Side-chain swaps in a minibinder against a bacterial HxlR-type protein

The chemical problem at this site was to cover a largely hydrophobic helical surface while accommodating the acidic and basic side chains beside it. The target was a bacterial HTH hxlR-type domain-containing protein, and the binder was 79 residues long.

Target sequence: MALVMISGKWKLRIYDVLKKGESVRYSLINTELKDISEKTLTAQLREMEQDGIITREVYPEVPPRVEYQLTSLGRSLQTVFDALNNWGLACIEFKKAEQDKAIKNPLGLQS

Starting binder: SPAAVAELKALLEPFVRDGILSERLAEDMFDRIVGKSEEYGVSLDPLISKLKSVDYEHLKKAGREENARIAKRSGLANQ

At the outset, the binder's second and third helices covered target L84 and W87, its fourth lay along target L73 and L77, and its R24 paired with target E47 and D51. Every structure and effect described here was computed, from a predicted complex and a rating of its interface, and none was measured. Each variant was made from, and compared with, the best design so far, which we call the working design.

1. As a result of M29I/E65G, predicted affinity held. On helix 2, isoleucine rested against target L84 as methionine had, while glycine on helix 4 gave up only a glancing contact with target S72. Neither swap was kept.

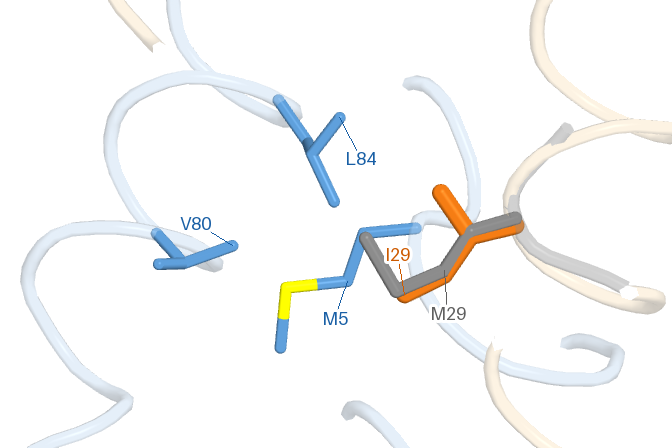
M29I is shown beside target M5, V80 and L84, with the old side chain gray, the new one orange and target residues blue. Only one of the repeated predictions is pictured each time, with dashes for its possible hydrogen bonds; the text counts only contacts that most of the models share.

2. D28T/G63L appeared to impair modelled binding and was set aside. Threonine on helix 2 lost a faint contact with target S7, and leucine on helix 4 only grazed target L73, as glycine had. Binder S22 and A62 lost packing against target D51 and L73, respectively, which may have outweighed new contacts elsewhere.

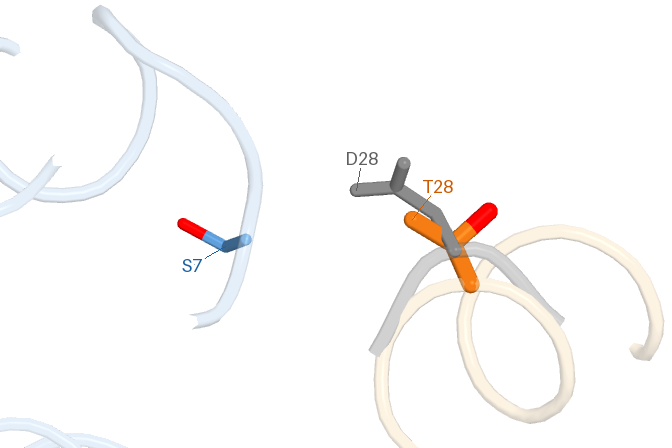
D28T is shown beside target S7.

3. For the R32Y/I70R variant, predicted affinity improved greatly, and it became the working design. On helix 2, R32 had lain against target I6 and S7, whereas tyrosine settled against M5, G8, K9 and L12. A neutral ring plausibly suited the open surface over a glycine better than a positive charge did near lysines. On helix 4, R70 brushed target E49, Q50 and G52, where isoleucine had made no lasting contact. Binder D28 also gained a salt bridge to target K11.

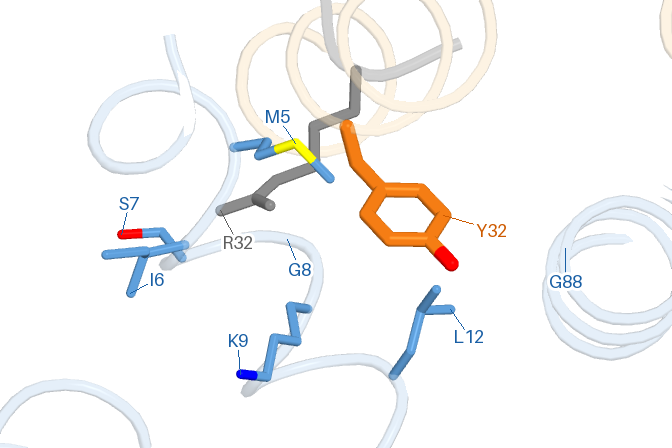
R32Y is shown among target M5, I6, S7, G8, K9 and L12.

4. With D31E/H58K, computed affinity stayed level, and the working design stood. The longer glutamate on helix 2 loosened contact with target V4, and lysine on helix 4 lost histidine's hydrogen bond to target S76. Neither contact seemed essential.

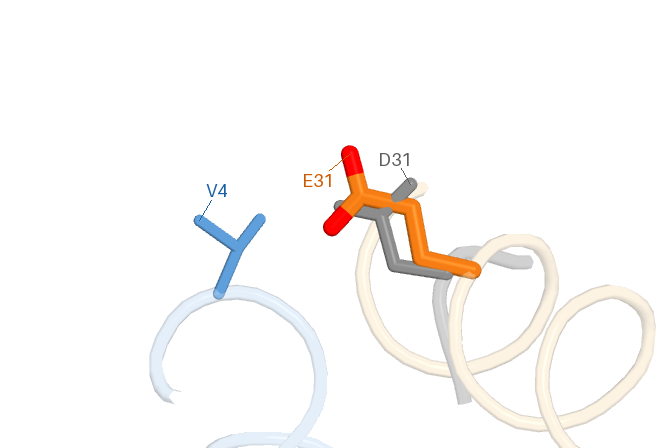
D31E is shown next to target V4.

5. R24Y/G35Y appeared to weaken predicted binding and was dropped. On helix 2, R24 had formed salt bridges with target E47 and D51 and a hydrogen bond with Q50, but tyrosine merely skimmed D51. Binder Y35 leaned on target M5, which glycine had hardly reached. Either the lost charge pairing or the added bulk could have been responsible.

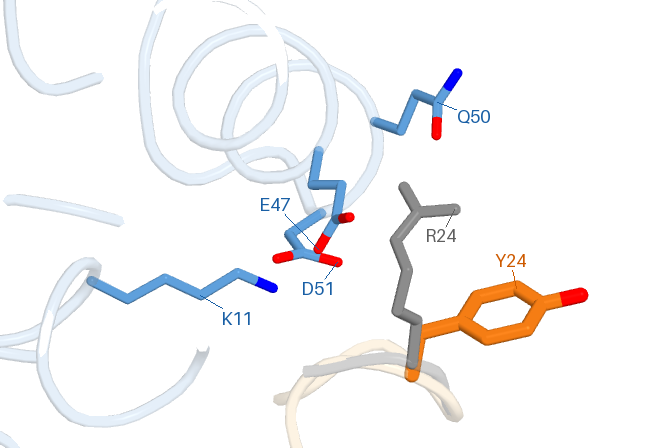
R24Y is shown with target K11, E47, Q50 and D51.

6. For the D28E/Y32V variant, expected affinity declined, so neither swap was retained. Glutamate preserved the salt bridge to target K11, but valine exchanged the ring's broad footprint for contact with target I6. Binder M29 and D31, on the same helix, also lost packing. Valine was probably too short to replace tyrosine.

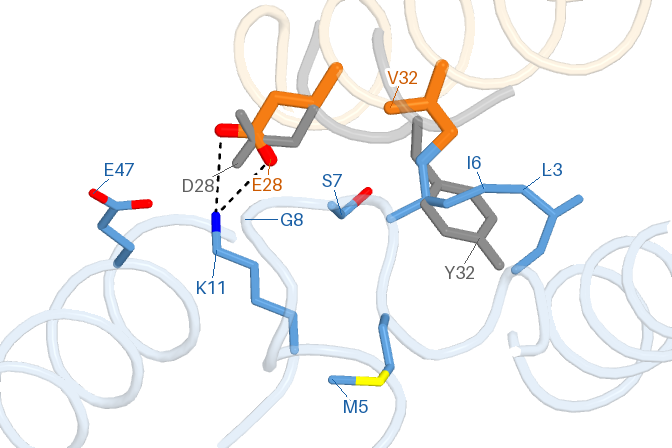
Y32V and D28E are shown near target M5, I6, G8, K11 and E47.

7. After G35R/K50R, predicted affinity was about the same, and both swaps were left behind. Position 35 on helix 2 traded a marginal contact with target M5 for one with M1. On helix 3, arginine lay against target A83 just as lysine had, one long basic side chain standing in for another.

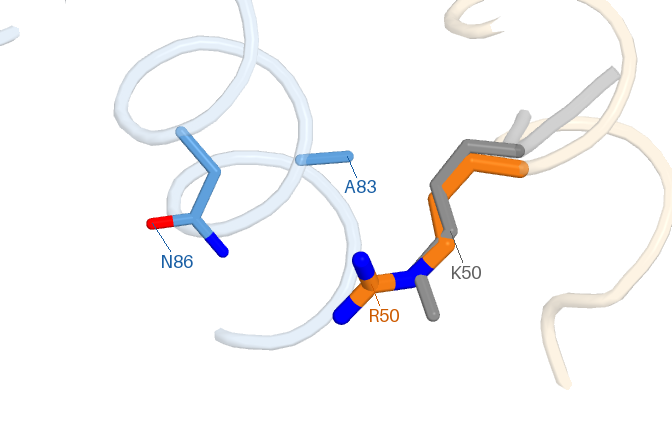
K50R is shown beside target A83 and N86.

8. I33A/K36M appeared to improve modelled binding, and both helix 2 swaps entered the working design. Alanine largely withdrew from target L84 and W87. Methionine kept lysine's contacts with target M5, G88 and C91, and reached I92 in place of W87. An uncharged, flexible chain likely suited this nonpolar patch, though the smaller alanine may also have helped the helix settle, since binder L25 now reached target F81.

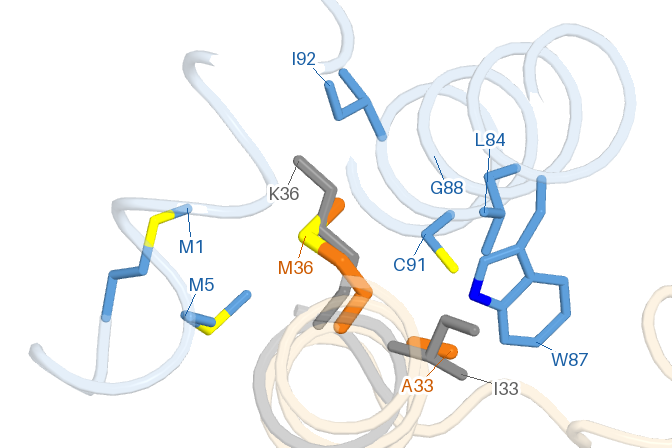
K36M and I33A are shown among target M5, L84, W87, G88, C91 and I92.

9. For the M29I/S74A variant, computed affinity held steady, and nothing was carried forward. Isoleucine retained target L84 but lost methionine's reach to V80 and F81, apparently at little cost. Position 74 on helix 4 made no stable contact with either side chain.

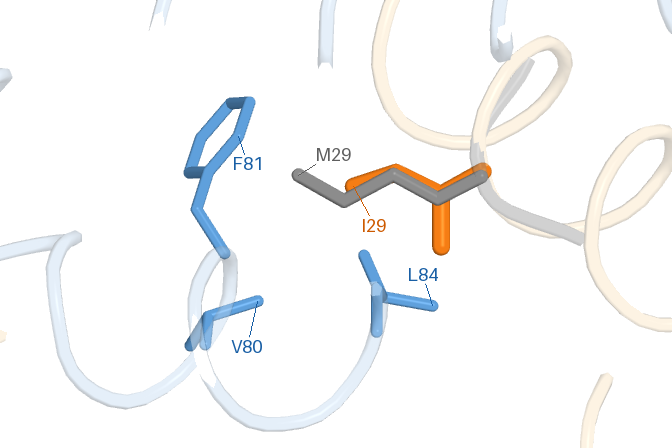
M29I is shown with target V80, F81 and L84.

10. With G41M/A62Y, predicted affinity hardly moved, and the working design remained. Binder loop position 41 still only grazed target F94. On helix 4, tyrosine extended alanine's contact with target L73 to S72 and S76, but binder E66 and R70 lost packing on target T71 and G52, perhaps cancelling any benefit.

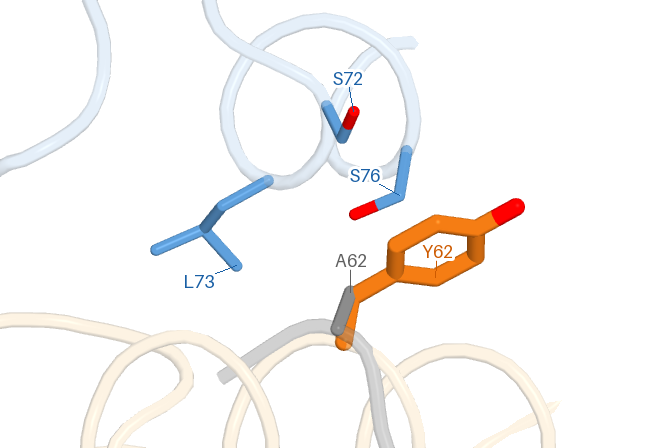
A62Y is shown beside target S72, L73 and S76.

11. R24V/Y40L appeared to leave modelled binding unchanged and was not adopted. On helix 2, leucine covered target C91, I92 and K95 as tyrosine had. Valine still touched target E47 but surrendered arginine's salt bridges and hydrogen bonds. That polar network therefore seemed dispensable, at least in this combination.

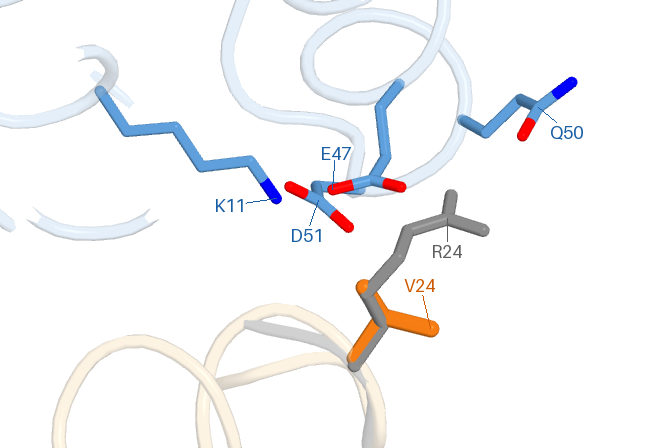
R24V is shown near target K11, E47, Q50 and D51.

12. For the Y32Q/L44V variant, predicted affinity fell, and the pair was discarded. Of tyrosine's partners, target M5, G8, K9 and L12, glutamine kept only the last. On helix 3, valine still met target W87, as leucine had. The missing ring was thus the likelier cause.

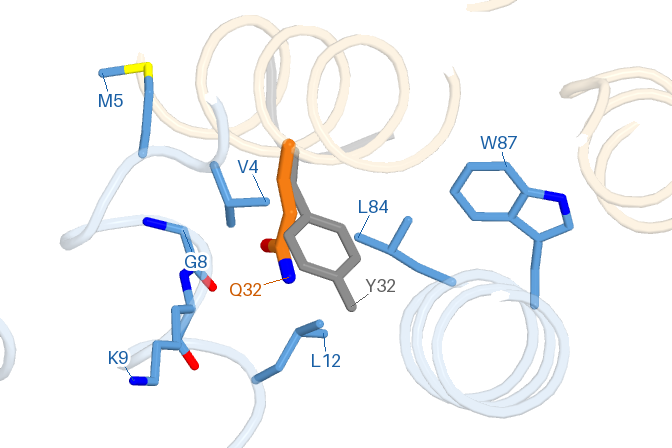
Y32Q is shown among target M5, G8, K9 and L12.

13. Following L47V/H58K, expected affinity held, and the working design stayed. On helix 3, the shorter valine lost target A83 but kept L84 and W87, while binder P46 gained contact with that tryptophan, possibly compensating. Lysine gave up histidine's now faint contact with target S76.

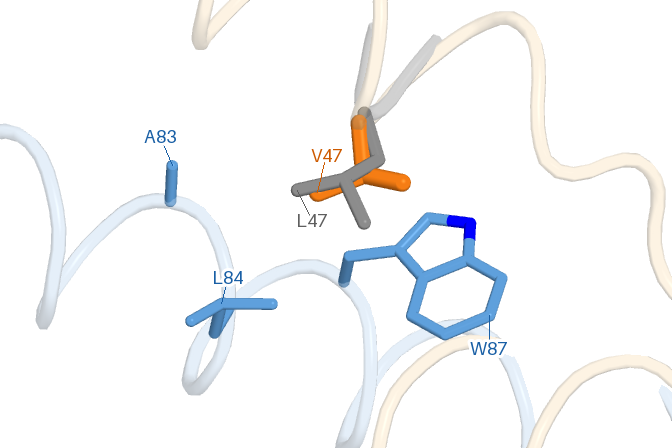
L47V is shown with target A83, L84 and W87.

14. Y32R/M36L appeared to impair computed binding and was not kept. Arginine still lay along target G8, K9 and L12, but lost M5 and brought positive charge beside a lysine. Leucine contacted only target W87, abandoning methionine's hold on M5, G88, C91 and I92. Either swap could have contributed.

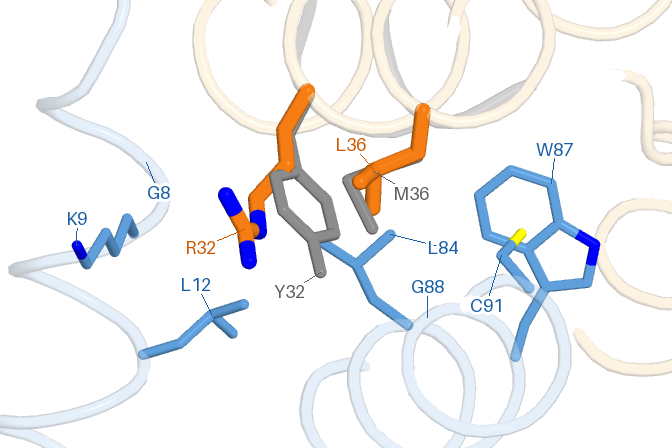
Y32R and M36L are shown near target G8, K9, L12, W87, G88 and C91.

15. For the L25V/V42M variant, predicted affinity held steady, leaving the working design in place. On helix 2, valine kept target D51 and I53 but fell short of F81. In the binder's loop, methionine added target A90 to C91 and F94. Both positions seemed to tolerate a change in hydrophobic size.

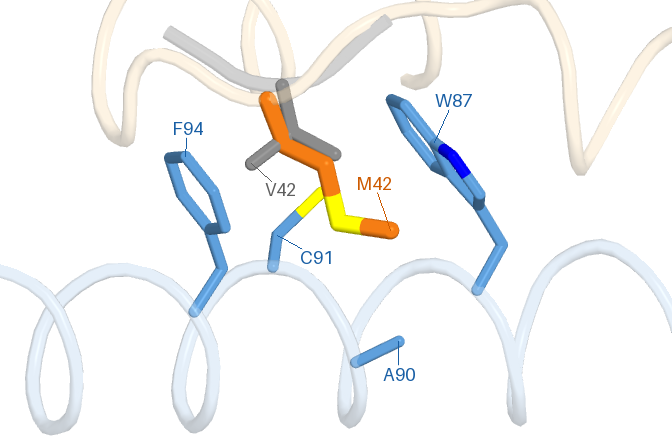
V42M is shown beside target W87, A90, C91 and F94.

16. As a result of R24S/Y32R, predicted affinity dropped sharply, and the variant was rejected. Serine lost the salt bridges to target E47 and D51. R32 touched target M5 and hydrogen-bonded to the I6 backbone, but left G8, K9 and L12. Binder D28 also lost its salt bridge to target K11, and binder L25 its contact with target I53, suggesting that this stretch of helix 2 had loosened.

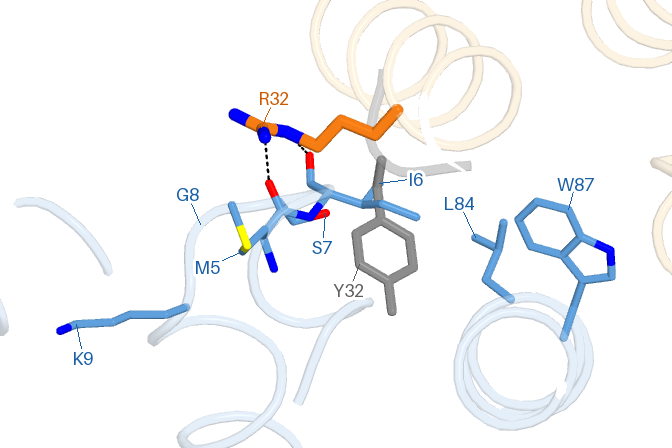
Y32R is shown among target M5, I6, S7, G8 and K9.

The best design overall carried R32Y/I33A/K36M/I70R. Its interface was modelled with confidence, and its predicted binding was far better than that of the starting binder.

Final binder: SPAAVAELKALLEPFVRDGILSERLAEDMFDYAVGMSEEYGVSLDPLISKLKSVDYEHLKKAGREENARRAKRSGLANQ

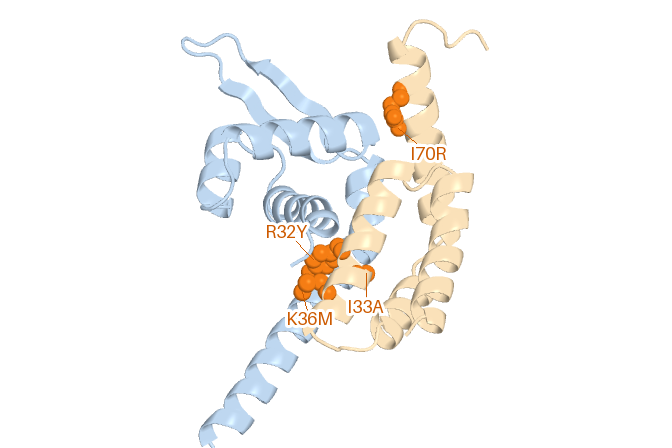
The final complex is shown with the target pale blue, the binder pale orange and the side chains that differ from the start as orange spheres.

So what did this target want from a binder? The predictions most consistently favored tyrosine at binder position 32, spread over target M5, G8, K9 and L12. They also favored methionine at 36, against target G88, C91 and I92, together with alanine at 33. Because swaps came in pairs, individual credit remained an inference, including for binder R70, which ended up hydrogen-bonded to the backbone of target Q50.

Hydrophobic side chains at binder positions 25, 29, 40, 42, 44 and 47 covered the target helix from V80 to K95, and most accepted a nonpolar substitute. At the charged edge, binder D28 paired with target K11 and binder R24 with target E47 and D51, although valine was tolerated at 24. The predictions argued against valine, glutamine or arginine at 32, above all arginine combined with serine at 24, and against the pairs R24Y/G35Y and D28T/G63L.